Biochemist: The target is a clan AA aspartic protease from Thermoprotei: MPVRLRIAIRSRLSGKELLVKALVNTGFTSDTPDIAVPVPLAEALGLWPIPREAISVSMETGGGVVEGYVVPQALVVRVVAEDRVSREVVANALINPHIGEVLISDYLAEELGIQILYPRRGIWRFADEQRERRSA

The starting binder is a nanobody, numbered sequentially along its chain: EVQLQESGGGLVQAGGSLRLSCAASGRTSSLFSMGWFRQAPGKEREFVAEILLAVGITYYADSVKGRFTISRDNAKNTVYLQMNSLKPEDTAVYYCAAESTTSERFAYWGQGTQVTVSS

Backbone model:
């Protein structure tokens, strides 16, 4: 089972905040703190229809290239564990009409202080702890 | 507090379908997600499916993907598990579970409903 984290996402544009479970996807590499969101979540956060700040981008999939949107620095993200929360990180919202769940980039995961120990077994930890935690 | 009541279990032939329901009552405004777990005799309880109540995002165990569908009716505080193409290995007690916004794990559990798939 892959690593999913319970996270709080707050929109800097709308002020709306929601809890979701997000997949830490090791194939989602970036040089910035990025979080990919499906359209239903973007709508609930006030980012759909897309705001004027959005930038159209091409996204490569296994079936070809599709259109998506980036809203730079639109979301504040924190991990919510049973006994603590992570630091908050400002992230770019990648609105992807072709995903069904929230994905966080490896860059964002590192900024949140998360280490994936056993990705297939769903085991992770906070970087400042020894306690192993299971996928949400 | 929150109470969960399952219904819809029963006996069905392999290849058949069954729909489980779970109604939530009490302080339901605090609920973050609802889902289904199952436990076969002599086995550990395992995750089946989950839906986030606010946004409708769903999650499935690999063993049920493509066969089971979780859905919600927020007006009735109810979630459903549509189980298609049932196999004998799907035989288990199915538990409804709910996670609150103030809890980080499934804190509320129903009493369970038996699903039996005959070959």
């Amino acid at each position: 089972m892959p690593v999913r984290l319970r996270i709080a996402i707050r929109s800097r544009l709308s002020g709306k905040e929601l809890l979701v479970k997000a997949l830490v996807n090791t194939g989602f590499t970036s040089d910035t703190p990025d979080i990919a969101v499906p359209v239903p979540l973007a709508e609930a956060l006030g980012l759909w229809p897309i705001p004027r700040e959005a930038i159209s981008v091409s996204m490569e999939t296994g079936g070809g290239v599709v259109e998506g949107y980036v809203v730079p620095q639109a979301l504040v993200v924190r991990v919510v564990a049973e006994d603590r929360v992570s630091r908050e990180v400002v992230a770019n919202a990648l609105i992807n009409p072709h995903i069904g769940e929230v994905l966080i980039s490896d860059y964002l995961a590192e900024e949140l202080g998360i280490q994936i120990l056993y990705p297939r077994r769903g085991i992770w930890r906070f970087a400042d702890e020894q306690r192993e935690r299971r996928s949400a | 507090e929150v109470q969960l009541q399952e219904s819809g279990g029963g006996l069905v032939q392999a290849g058949g379908s069954l729909r489980l329901s779970c109604a939530a009552s009490g302080r339901t405004s605090s609920l973050f997600s609802m889902g289904w777990f199952r436990q076969a005799p002599g086995k550990e309880r395992e995750f089946v499916a989950e839906i986030l109540l606010a946004v409708g995002i769903t999650y499935y165990a690999d063993s049920v993907k493509g066969r089971f569908t979780i859905s919600r009716d927020n007006a009735k505080n109810t979630v459903y598990l549509q189980m298609n193409s049932l196999k004998p290995e799907d035989t288990a007690v199915y538990y409804c579970a709910a996670e609150s916004t103030t809890s980080e794990r499934f804190a509320y559990w129903g009493q369970g409903t038996q699903v039996t798939v005959s070959s």

Where do they meet?

Structural biologist: Mainly along the target strands carrying Arg4, Arg6 and Leu18 through Lys21. Nearby are its Pro38, a helix with Pro40, Leu41 and Ala44, and loops bearing Glu82 and Glu101. All structures and binding effects here are computed predictions, not measurements.

Biochemist: Call the best design so far the template. What does the swap F32Y do?

Structural biologist: Phe32, in CDR1, rests against the target's Arg6, Leu19, Val20 and Lys21. The variant is predicted to bind worse. Tyrosine hydrogen-bonds to the Leu19 backbone but touches only that residue, so accommodating its hydroxyl probably costs the broader fit.

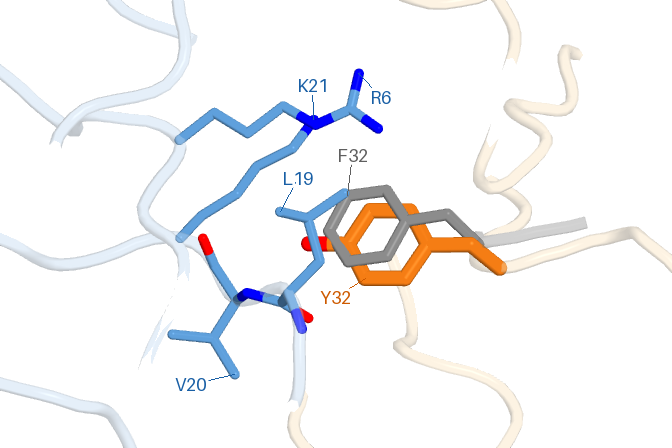
F32Y beside target Arg6, Leu19, Val20 and Lys21, with the old side chain gray, the new one orange and target residues blue. These views use one predicted model apiece and draw its polar contacts as dashes; a bond that most other predictions lack is treated as absent in the text.

Biochemist: And Y59N, in CDR2?

Structural biologist: Tyr59 lies against the target's Arg4 and Glu101 and hydrogen-bonds to its Lys21 backbone. This swap is predicted to destabilize the complex severely. No reliable binding arrangement emerges, perhaps because asparagine lacks the ring's reach and surface.

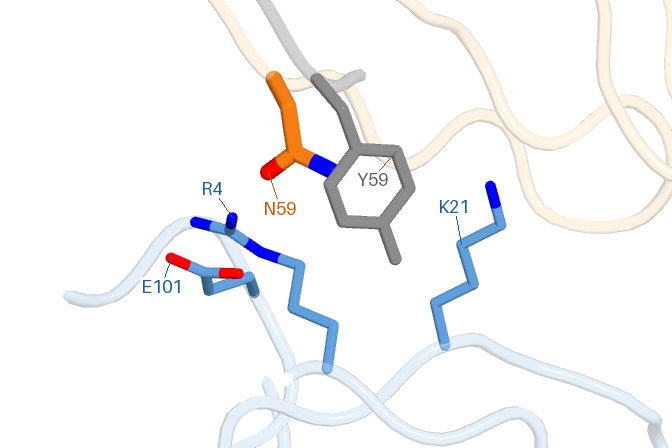
Y59N with target Arg4, Lys21 and Glu101.

Biochemist: What about F106K, in CDR3?

Structural biologist: Phe106 only grazes the target's Lys21. With lysine, the nanobody is predicted to bind worse. The new residue finds no lasting contact, although neighboring Arg105 now meets the target's Glu82. Positive charge may be unwelcome near Lys21, or the ring may support the loop.

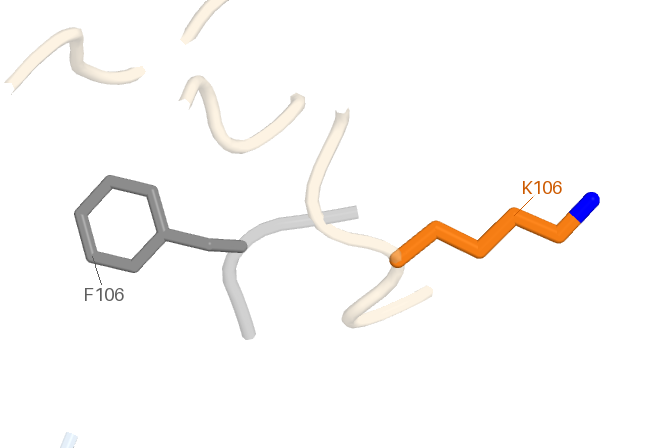
F106K, with the old binder overlaid on the new pose and no target residue close enough to draw.

Biochemist: How does A54F fare?

Structural biologist: Ala54, in CDR2, brushes the target's Leu18. Phenylalanine is predicted to destabilize the complex. It does settle against Leu18, so the contacts leave the loss unexplained.

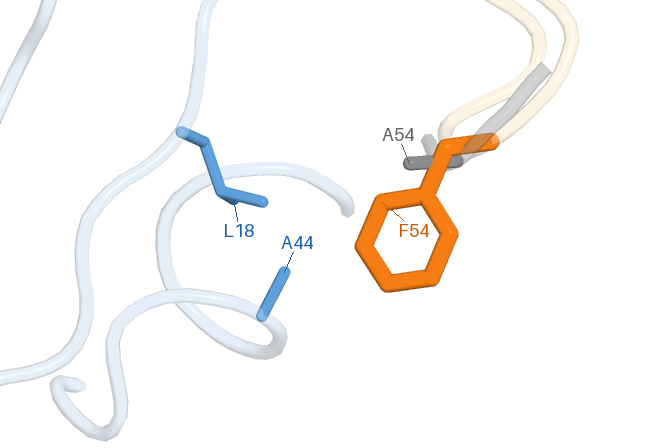
A54F near target Leu18 and Ala44.

Biochemist: And next door, V55E?

Structural biologist: Val55 lightly touches the target's Leu18, Pro40, Leu41 and Ala44. This variant is predicted to bind worse. Glutamate leans on Leu18, while the binder's Ile57 loses target Pro38 and Glu101, and its Tyr59 loses Arg4. A charge on this nonpolar patch plausibly displaces CDR2.

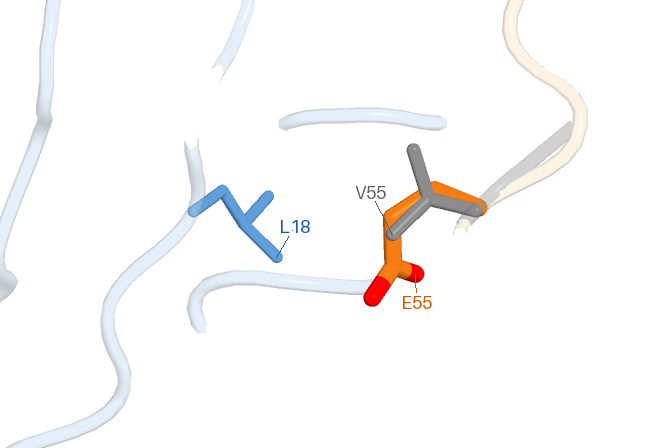
V55E with target Leu18, the old binder overlaid on the new pose.

Biochemist: What happens with E99W?

Structural biologist: Glu99, in CDR3, forms salt bridges with the target's Arg6 and Lys21. Tryptophan is predicted to destabilize the complex greatly, and its placement becomes uncertain. Lost charge pairing and added bulk could both contribute.

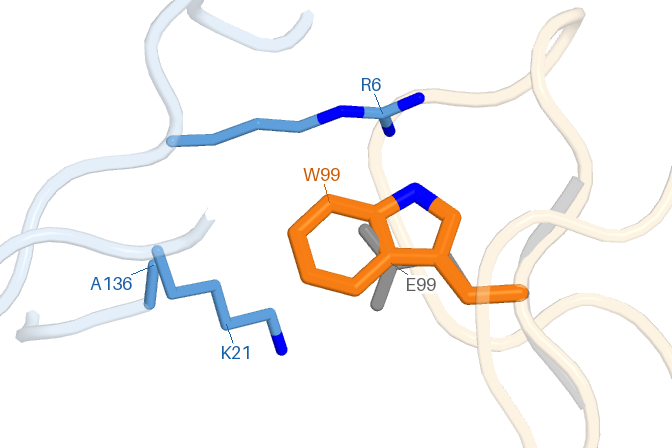
E99W overlaid on the earlier design's pose, with target Arg6, Lys21 and Ala136.

Biochemist: What of E50D?

Structural biologist: Glu50, in CDR2, lies against the target's Lys21 and forms a salt bridge with it. Aspartate is predicted to bind about equally well, so the template stays. The bridge survives, and the binder's Glu99 nestles against target Arg6. Charge seems to matter more than length here.

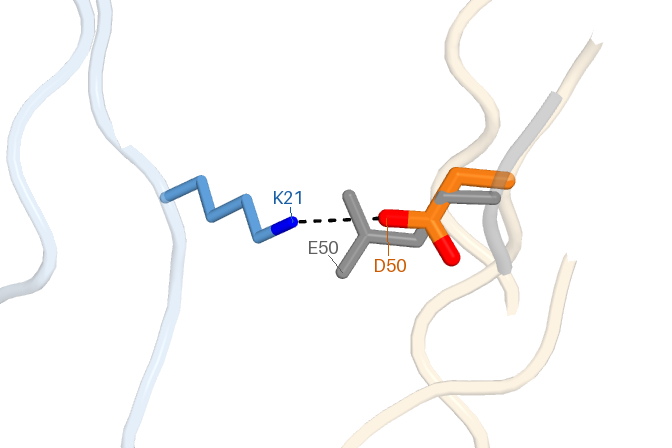
E50D beside target Lys21.

Biochemist: And T101A?

Structural biologist: The binder's Thr101, in CDR3, touches target Leu19, and its backbone hydrogen-bonds to Arg6. Predicted binding is essentially unchanged, and the swap is not kept. Alanine gives up Leu19 but retains the backbone bond, suggesting that threonine's side chain adds little.

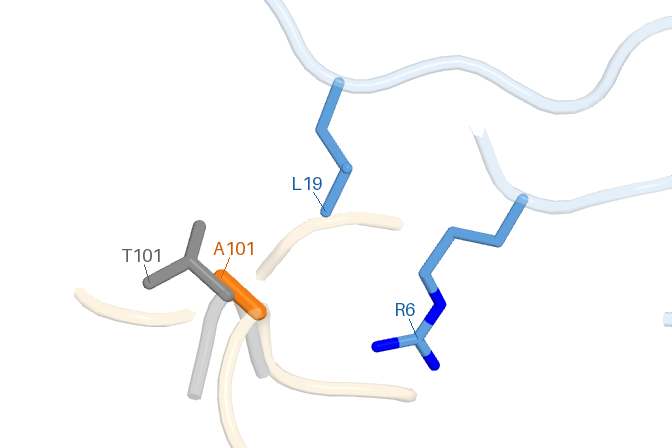
T101A with target Arg6 and Leu19.

Biochemist: What does E50W do?

Structural biologist: It replaces that same acidic partner of target Lys21, and is predicted to bind far worse. No dependable pose appears. Since aspartate is tolerated, the likely trouble is the missing charge, the large ring, or both.

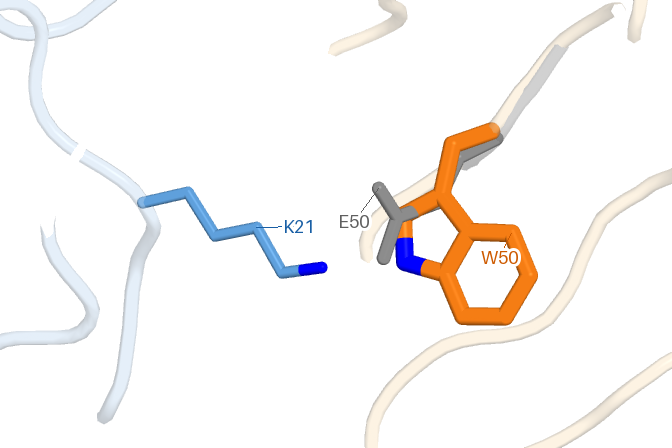
E50W overlaid on the earlier design's pose, with target Lys21.

Biochemist: How about L52E?

Structural biologist: Leu52, in CDR2, sits against the target's Val20. Glutamate is predicted to stabilize the complex, and this design becomes the template. It keeps Val20, reaches Lys21 and hydrogen-bonds to that residue's backbone. The binder's Phe32 loses Arg6, and its Glu50 lies less snugly against Lys21, but the new bond in positively charged surroundings probably outweighs that.

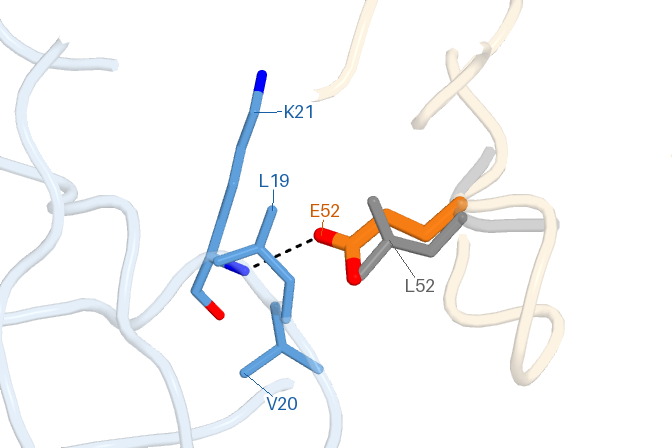
L52E with target Leu19, Val20 and Lys21.

Biochemist: On that template, what does Y59L do?

Structural biologist: Here Tyr59 contacts the target's Arg4 and Glu101. With leucine, the design is predicted to bind worse. It holds Arg4 but not Glu101, although the binder's Glu50 closes on Lys21 again. Taken with asparagine, this suggests that spanning the site needs the long aromatic side chain.

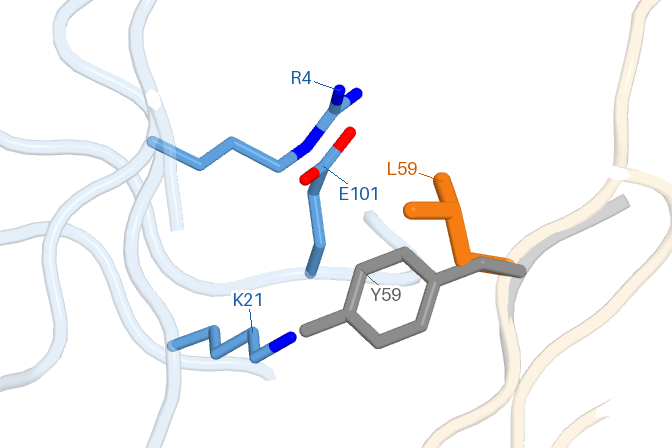
Y59L with target Arg4, Lys21 and Glu101.

Biochemist: And I57P?

Structural biologist: Ile57, in CDR2, rests on the target's Pro38 and Glu101. Proline is predicted to destabilize the complex sharply, leaving no trustworthy pose. It restricts the backbone and removes an amide hydrogen, so it may distort the loop as well as losing isoleucine's reach.

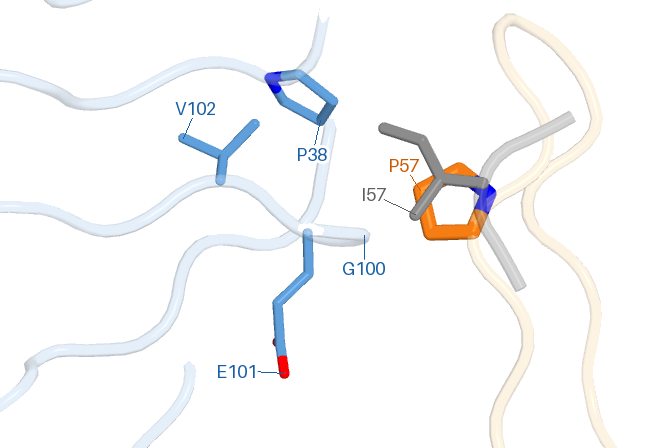
I57P with target Pro38, Gly100, Glu101 and Val102.

Biochemist: What comes of T101K?

Structural biologist: The binder's Thr101 still has its Leu19 contact and backbone bond to Arg6. The lysine variant is predicted to bind better and becomes the template, carrying L52E along. Both interactions persist, and the binder's Phe32 regains target Arg6. Lysine's long hydrocarbon stem may cover Leu19 better than threonine or alanine, though the contacts do not establish that.

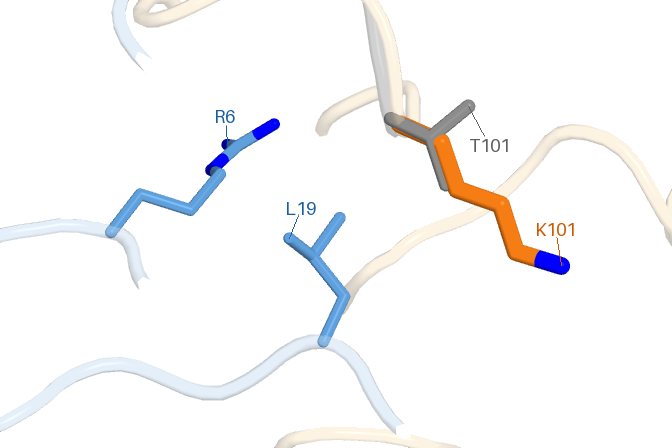
T101K with target Arg6 and Leu19.

Biochemist: What about E104R?

Structural biologist: Glu104, in CDR3, touches the target's Ala81 and Glu82, placing like charges close together. Arginine is nevertheless predicted to bind worse. It keeps Glu82 without forming a salt bridge, and loses Ala81. The poorer fit may outweigh any relief from repulsion.

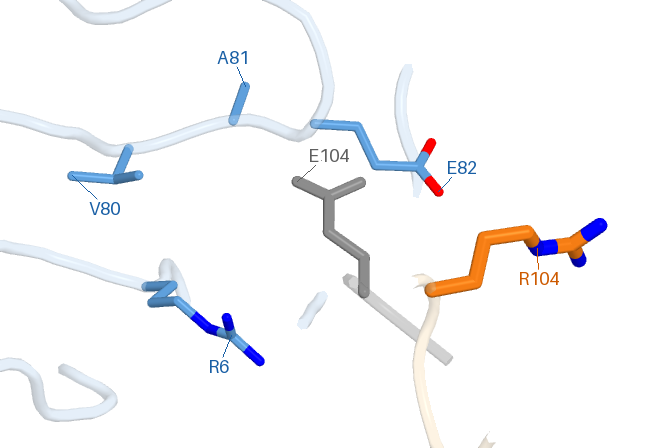
E104R with target Arg6, Val80, Ala81 and Glu82.

Biochemist: And F32W?

Structural biologist: Phe32 again contacts the target's Arg6, Leu19, Val20 and Lys21. This step is predicted to destabilize the complex greatly. Tryptophan touches the same residues, while around target Lys21 the binder's Glu52 loses close contact, Glu50 gains it and Tyr59 bonds to the backbone. Those shifts hardly explain so large a loss, but the tyrosine result also suggests little room beyond phenylalanine.

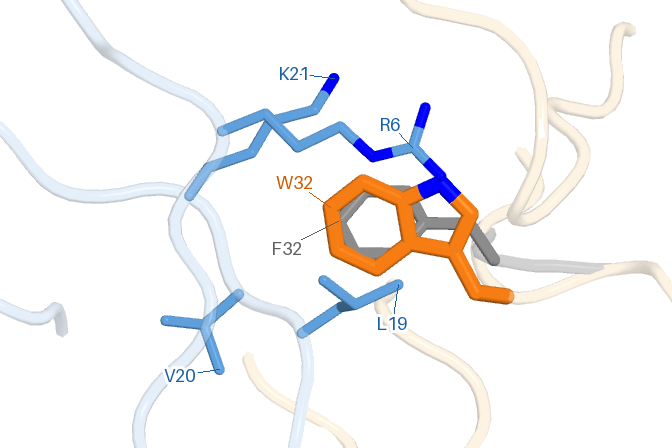
F32W with target Arg6, Leu19, Val20 and Lys21.

Biochemist: Which design comes out best?

Structural biologist: L52E+T101K is predicted to bind far better than the starting nanobody, with moderate confidence in the modelled interface. Its sequence is: EVQLQESGGGLVQAGGSLRLSCAASGRTSSLFSMGWFRQAPGKEREFVAEIELAVGITYYADSVKGRFTISRDNAKNTVYLQMNSLKPEDTAVYYCAAESKTSERFAYWGQGTQVTVSS

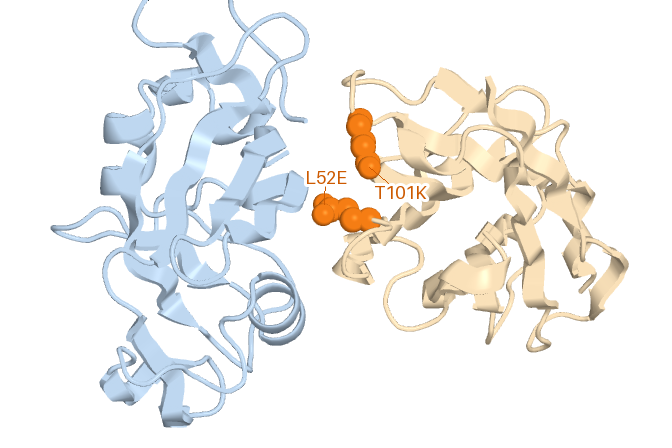
The whole final complex, with the target pale blue, the binder pale orange and the changed side chains as orange spheres.

Biochemist: So what does this target want from a binder?

Structural biologist: The predictions favor acidic partners for its Arg6 and Lys21: Glu99 bridging both, an acid at binder position 50, and Glu52 bonding to the Lys21 backbone. They favor Phe32 across that same surface, Tyr59 spanning target Arg4 and Glu101, and Ile57 against Glu101. Nonpolar Val55 suits the target's Pro40 and Leu41. In CDR3, the backbones of Ser100, Lys101 and Ser103 hold target Arg6, with lysine the preferred side chain tried at 101.

They disfavor larger rings at binder position 32, tryptophan replacing the acids at 50 or 99, smaller residues at 59, proline at 57, phenylalanine at 54, glutamate at 55, and positive charge at 104 or 106.